# Tuning a minibinder against a bacterial cupin

The target is a bacterial cupin type-1 domain-containing protein, and this sequence may cover just one domain of it: MDLTNLYDILTQSKVDENVGIKVEKLTGDNYFSFYVAEIAPQKYVRPHYHSKGNEIYQILEGNGLMKIGTVSLNKICWENEFNVKKGDCFTIVENKVHQLFNVDSQKLIAIFGCPASHLGNDRFFVE

The starting binder has 63 residues: QISAMEMMDISYYANLFKQGKFKKGGKKTADDKELERLLRRYINGEPMSAAEKRRALELARAQ

Backbone model:
């Protein structure tokens, strides 16, 4: 059993701070894996979706805005948005486009669980 | 063997290529042709080694 600590992993991450987003694997396999995401103040991930499987998020630190929508004719139709804060936990259902923003002056830290493919071949971006 | 950030980056570059937004002026070099082959394999879900994925990243980042 490999024991990991997400704060140690974030501290040791070699991702350039200027990118504004760090994502590191914590544990798991192709079927189910855990990741930590750290988003710098006022930064965000690109909008994207997955065709198979859900993602479960747990907000550990900071404040964010999660936007959720659908894709039609290669365009995003935003349906809902909600503020997320420390302790919040939620599911992003397959085929829903989503985008997480750090709307705070402090780092936003979340863990998320998903099939490993969600970071690779089952990750689709919308213009 | 490939990091989460590396996988996300390849997926991003593959999406740019698929959308025709991964363009370079001038004539295609051997490296440009190699990148296109690697990205097409990635898009098609063909098996790729960690070394091949890292090679695609090197080439894409040099654009």
């Amino acid at each position: 059993m490999d024991l990991t600590n997400l704060y140690d992993i974030l501290t040791q991450s070699k991702v350039d701070e200027n990118v504004g987003i760090k994502v590191e694997k914590l544990t798991g396999d192709n079927y189910f894996s855990f990741y930590v995401a750290e988003i710098a103040p006022q930064k965000y991930v690109r909008p994207h979706y997955h065709s198979k499987g859900n993602e479960i998020y747990q907000i550990l630190e900071g404040n964010g805005l999660m936007k959720i929508g659908t894709v039609s004719l290669n365009k995003i139709c935003w349906e809902n948005e909600f503020n997320v804060k420390k302790g919040d936990c939620f599911t992003i259902v397959e085929n829903k486009v989503h985008q997480l923003f750090n709307v705070d002056s402090q780092k936003l830290i979340a863990i998320f669980g998903c099939p490993a493919s969600h970071l690779g071949n089952d990750r689709f971006f919308v213009e | 063997q490939i990091s989460a950030m590396e996988m996300m980056d390849i997926s991003y570059y593959a999406n740019l290529f698929k959308q025709g937004k991964f363009k370079k002026g001038g004539k295609k070099t051997a490296d440009d042709k190699e990148l296109e082959r690697l990205l097409r394999r990635y898009i098609n879900g063909e098996p790729m080694s960690a070394a091949e994925k890292r090679r695609a990243l090197e080439l894409a980042r040099a654009q």

One part of the target site offers strand residues around V23 and Y35. The other runs from L119 into a loop that presents backbone groups for hydrogen bonding and the rings of F124 and F125. The binder's first helix spans both parts, while its second meets target G120 and N121.

All structures and binding changes here are computed predictions, not measurements. Below, residues belong to the binder unless marked as the target's, and each variant is compared with the working design, the best so far.

## A4G/M8A/N15L/Y42V

Does A4G/M8A/N15L/Y42V give better predicted affinity than the starting design has?

Result: No, far poorer. Originally, A4 rests on target V23 and Y35, M8 lies against target V23, L119 and R123, and N15 and Y42 hydrogen-bond to the target loop. The variant has no reliable pose, plausibly because it sheds both nonpolar bulk and hydrogen-bonding groups.

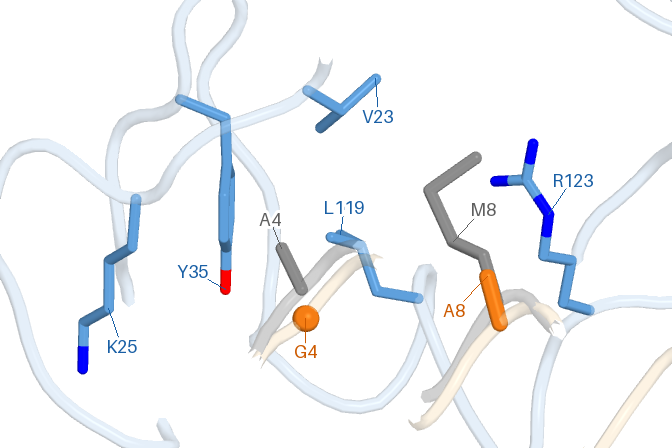
M8A and A4G overlaid on the earlier pose near target V23, Y35 and L119, with old side chains gray, new ones orange and target residues blue. Only one of the repeated predictions is pictured each time, with dashes for its possible hydrogen bonds; the text goes by what most predictions agree on, which may be fewer bonds.

## A4D/S11D/Y12L/N15Q

True or false: A4D/S11D/Y12L/N15Q weakens predicted binding.

Result: True, greatly, and no dependable pose remains. Aspartate may be costly both beside nonpolar target V23 and where S11 bonded to the target's G120 backbone. Y12's ring, which lay against target R46 and F125, also disappears.

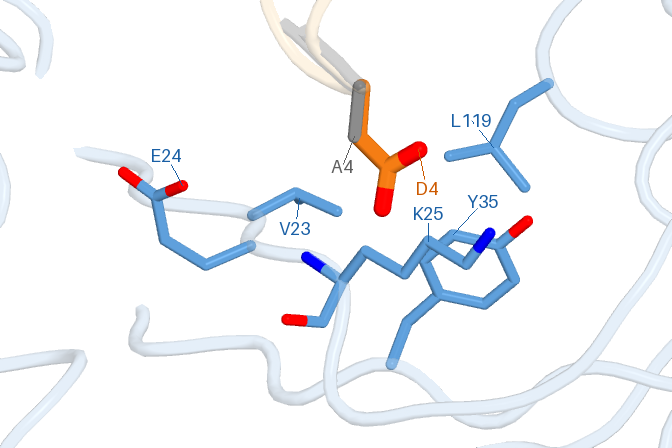
A4D on the earlier pose, near target V23, E24 and Y35.

## S11W/K21Y

Is S11W/K21Y predicted to strengthen or weaken binding?

Result: Weaken it sharply, leaving the binder's placement uncertain. K21 only grazed target E127, so the likelier cause is forcing tryptophan into serine's small space against target G120.

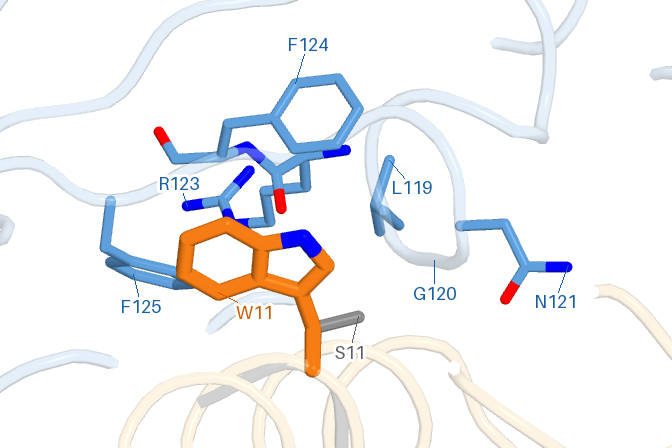
S11W on the earlier pose, near target G120 and R123.

## S11F/Y12F/K21Q/Y42R

Is the predicted effect of S11F/Y12F/K21Q/Y42R beneficial, detrimental or neutral?

Result: Strongly detrimental, with no clear pose. The S11 and Y42 side chains that bonded to target G120 are both replaced. Crowding at position 11 is again plausible, but is not isolated.

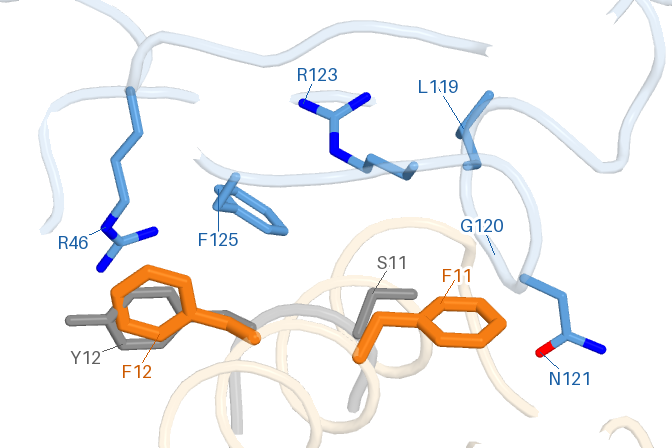
S11F and Y12F on the earlier pose, near target R46, G120 and F125.

## N15L/K21R

Does N15L/K21R improve predicted affinity?

Result: No, it falls steeply, and the binder cannot be placed reliably. N15 hydrogen-bonded to the target's F125 backbone. Leucine's side chain cannot, which probably matters more than the charge-preserving K21R.

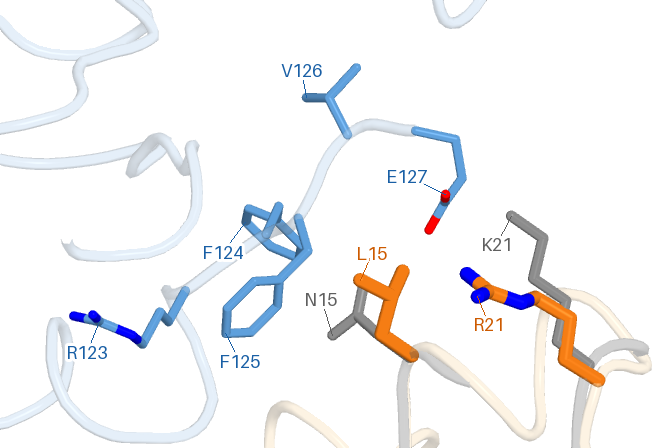
N15L and K21R on the earlier pose, near target F125 and E127.

## Y12M/Q19N/K21A/Y42L

True or false: Y12M/Q19N/K21A/Y42L is expected to make a weaker binder.

Result: True, much weaker, without a trustworthy pose. Q19 and K21 were peripheral, so suspicion falls on losing two rings: Y12 against target R46 and F125, and Y42 against target N121.

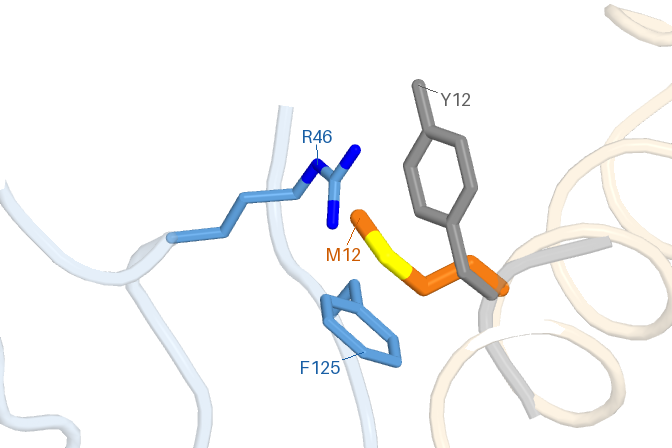
Y12M on the earlier pose, near target R46 and F125.

## M8A/Q19A

Should we expect M8A/Q19A to strengthen or weaken binding?

Result: Weaken it substantially, with no settled pose. Q19 only brushed the target, whereas M8 reached target V23, L119 and R123. Alanine is probably too short to fill that space.

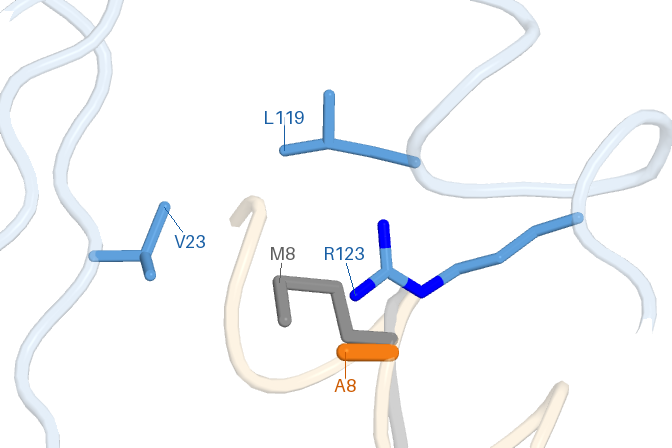
M8A on the earlier pose, near target V23, L119 and R123.

## M8I/Y12N

Which prediction fits M8I/Y12N: beneficial, detrimental or neutral?

Result: Highly detrimental, and the pose is uncertain. Branched isoleucine may fit poorly where flexible methionine met target V23 and L119, while asparagine offers target F125 much less surface than tyrosine did.

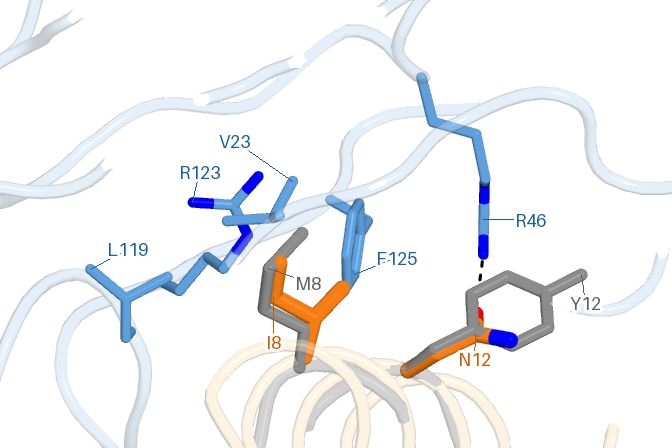
M8I and Y12N with target V23, R46, L119 and F125.

## A4P/Y42F

Does A4P/Y42F give better predicted affinity than the working design has?

Result: Yes, far better. P4 keeps alanine's contacts with target V23 and Y35 and adds target E24 and K25. Proline is often tolerated near a helix's start, and its compact ring seems to suit this strand surface.

F42 gives up tyrosine's hydrogen bonds but sits against target G120 and N121, suggesting that the hydroxyl is dispensable. N15 also gains contact with target F124. Neither mutation can be credited alone, and both enter the working design.

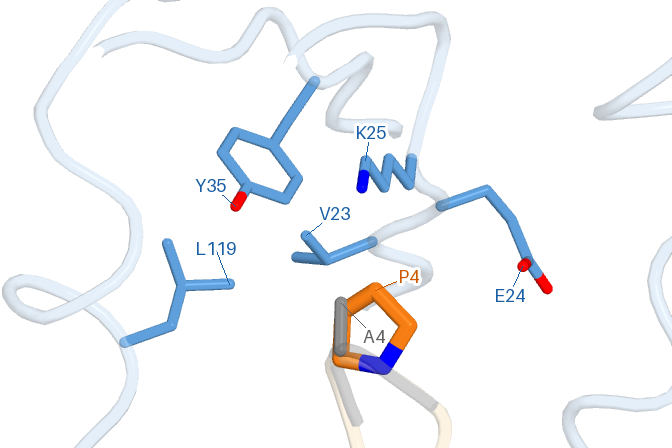
A4P with target V23, E24, K25 and Y35.

## P4K/M8V/K21R/G45E

True or false: P4K/M8V/K21R/G45E weakens modelled binding.

Result: True, severely, and no convincing pose emerges. Lysine puts a positive charge where proline touched target K25, and valine shortens the side chain that reached target L119. Either could hurt.

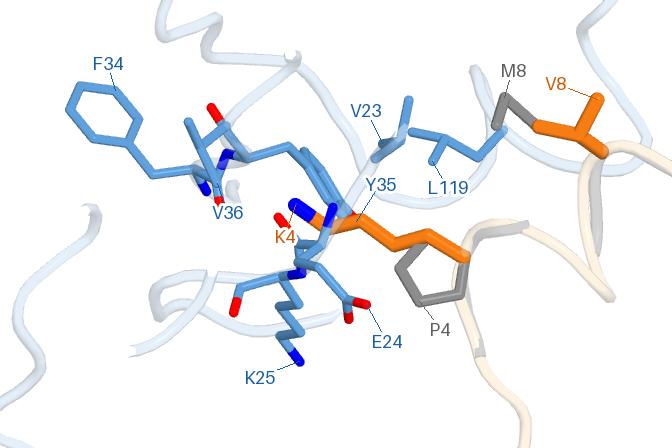
M8V and P4K on the earlier pose, near target V23, K25 and L119.

## N15M/K18V/K21N/G45H

Is N15M/K18V/K21N/G45H predicted to tighten or loosen binding?

Result: Loosen it greatly, leaving the pose unresolved. In the working design, N15 bonds to the backbone of target R123 and F125, which methionine cannot replicate. The other replaced residues hardly met the target, making N15M the leading suspect.

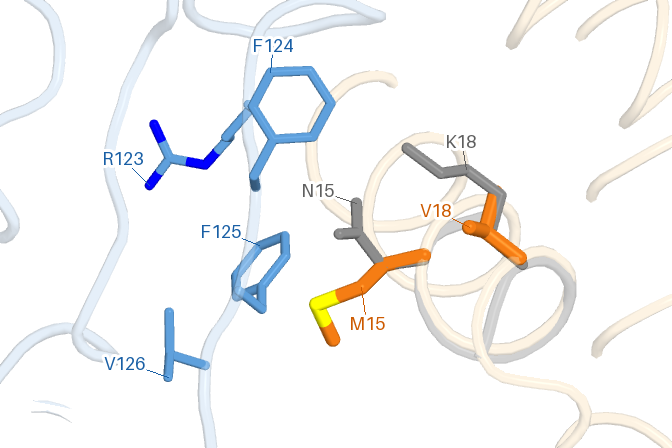
N15M and K18V on the earlier pose, near target R123, F124 and F125.

## Q19M/M48L

Is Q19M/M48L predicted to be beneficial, detrimental or neutral?

Result: Neutral, so it is not carried forward. Q19's hydrogen bond to the target's F125 backbone gives way to glancing contact with target F125, V126 and E127, suggesting that this bond is expendable. Neither side chain at position 48 steadily touches the target.

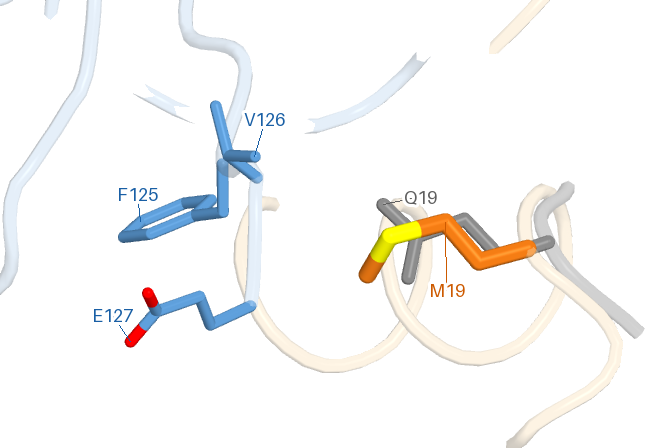
Q19M with target F125, V126 and E127.

## Y12W/F42R

Does Y12W/F42R raise predicted affinity?

Result: No, it drops sharply, with no reliable placement. Tryptophan may be too bulky for tyrosine's place against target R46 and F125, or charged arginine may poorly replace the ring covering target G120 and N121.

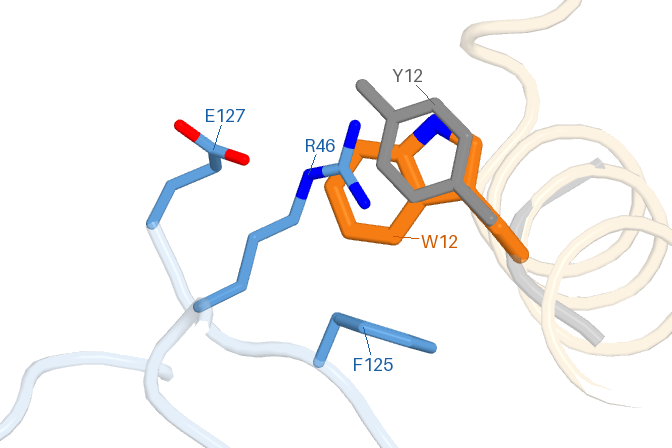
Y12W on the earlier pose, near target R46 and F125.

## Y12M/N15H/Q19N/G45V

True or false: Y12M/N15H/Q19N/G45V lowers predicted affinity.

Result: True, by a lot. The binder shifts, with M12 still against target R46 and F125 and V45 now against target N121. H15 touches target F125 and E127 but lacks asparagine's backbone bonds, and position 19 loses steady contact. The new packing apparently cannot make up for those hydrogen bonds.

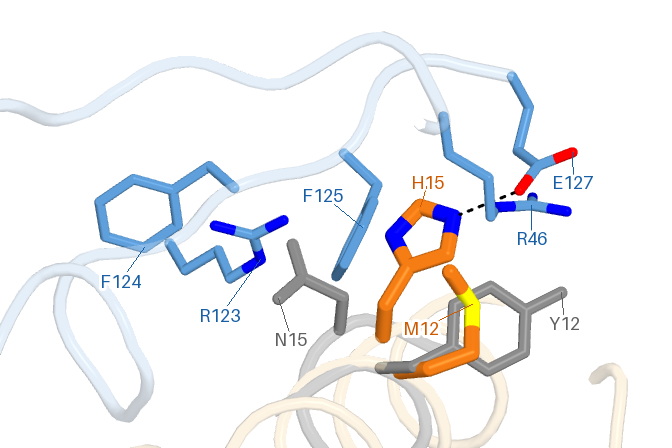
N15H and Y12M with target R46, F125 and E127.

## P4L/K18Q/F42V/I43Q

Does P4L/K18Q/F42V/I43Q strengthen or weaken computed binding?

Result: It weakens it greatly, and no firm pose is found. K18 and I43 were marginal contacts, so losing proline's fit against the target strands or F42's coverage of target G120 and N121 seems likelier to blame.

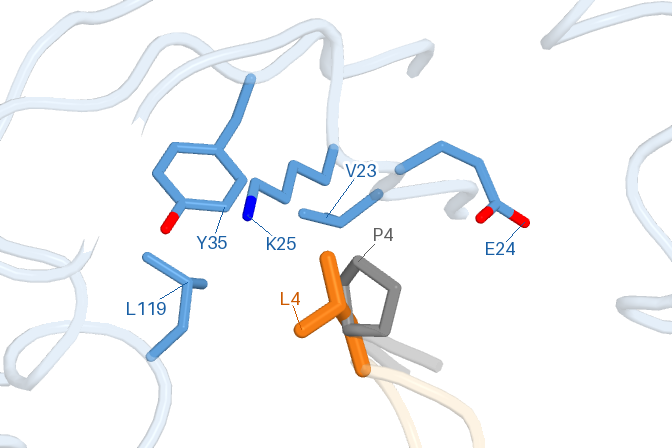
P4L with target V23, K25 and Y35.

## S11G/N15S/F42L/I43L

Beneficial, detrimental or neutral: what is predicted for S11G/N15S/F42L/I43L?

Result: Detrimental. The bonds from S11 and N15 to the backbone of target G120, R123 and F125 vanish, and the binder moves. S15 bonds to the target's E127 backbone instead, L42 meets target F125, and P4 leaves target E24 and K25. The original bonds may hold the helix in register.

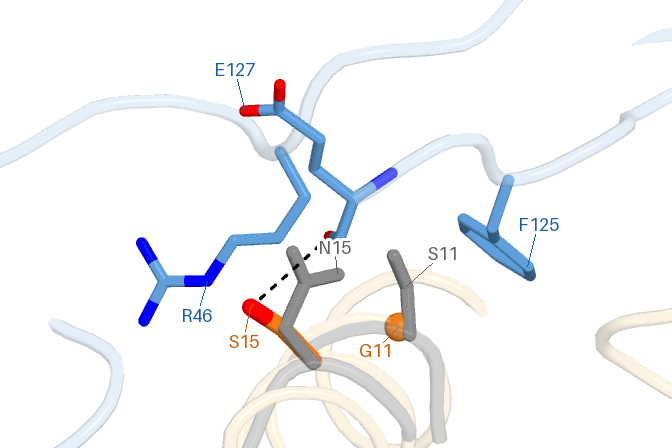
N15S and S11G near target R46, F125 and E127, with the old binder overlaid on the new pose.

## K18R/Q19M/K27P/I43M

Does K18R/Q19M/K27P/I43M improve on the working design's predicted affinity?

Result: Yes, it does. K18 only skimmed target F124, whereas R18 hydrogen-bonds to the target's F125 backbone. M19 trades glutamine's bond there for packing against the same residue. P27 makes no steady contact, and position 43 stays marginal. M8 loses its backbone bond to target L119, and S11 its packing against target R123.

Since Q19M was neutral alongside M48L, arginine's long reach and multiple donors offer a tempting, unproven explanation. All four mutations join the working design.

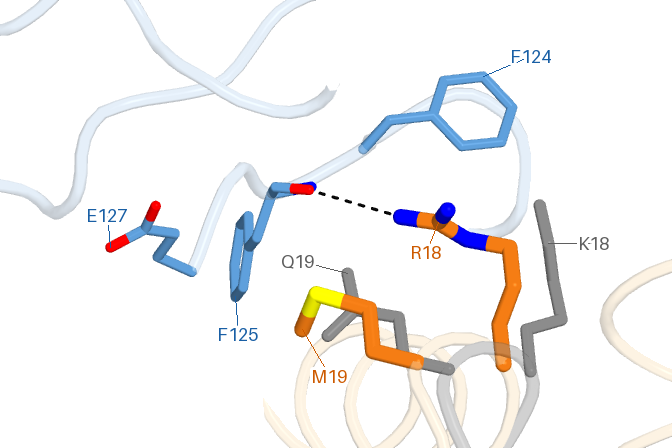
Q19M and K18R with target F124, F125 and E127.

## M5Y/K21R

True or false: M5Y/K21R is predicted to weaken binding.

Result: True, markedly. M5 lay against target V15, K22 and V23, while Y5 meets target V15 and V19. M7 loses contact with target L119 and G120, although M8 regains its backbone bond. Position 21 still just grazes target E127, so the rigid tyrosine is the likelier problem.

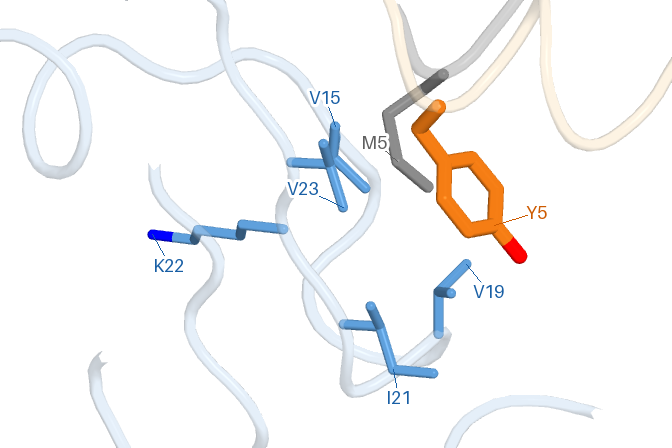
M5Y with target V15, V19, K22 and V23.

## N15G/F42I

Is N15G/F42I expected to strengthen or weaken binding?

Result: Weaken it greatly. Glycine loses N15's bonds to target R123 and F125, and position 42 moves from target G120 and N121 to target F125. As the binder shifts, P4 leaves target E24 and K25. This again suggests that N15 helps set the pose, though F42I may contribute.

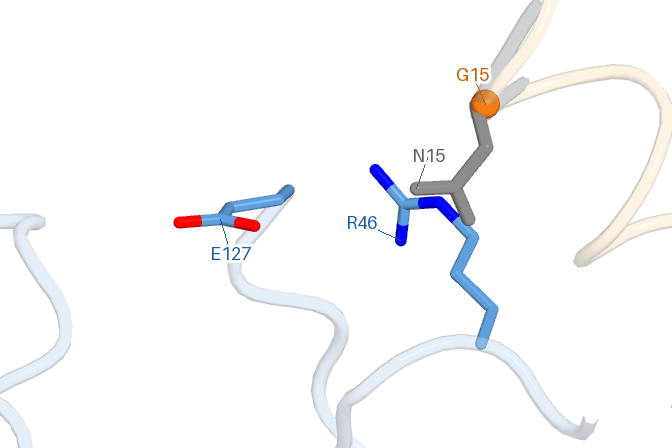
N15G near target R46 and E127, with the old binder overlaid on the new pose.

## The final design: A4P/K18R/Q19M/K27P/Y42F/I43M

The best design overall has a confidently modelled interface and is predicted to bind far better than the start.

Its sequence is: QISPMEMMDISYYANLFRMGKFKKGGPKTADDKELERLLRRFMNGEPMSAAEKRRALELARAQ

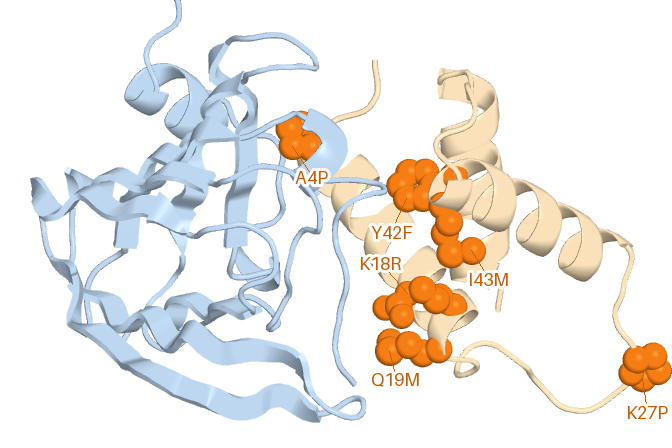
The final complex, with the target pale blue, the binder pale orange and side chains that differ from the start as orange spheres.

## What this target wants

Around target V23, Y35 and L119, the predictions favor a closely fitted nonpolar surface: compact proline at binder position 4 and flexible methionines at 5, 7 and 8. Variants with a charge at 4, tyrosine at 5, or a shorter or branched residue at 8 all fare poorly.

Along the target loop, they favor hydrogen-bond donors that reach its backbone: small S11, N15 and probably R18. Around these, Y12 and M19 lie against target F125, and F42 covers target G120 and N121.

The predictions argue against bulk at 11, replacing N15, or giving up the rings at 12 and 42. Because every variant combines mutations, each of these single-position preferences remains an inference.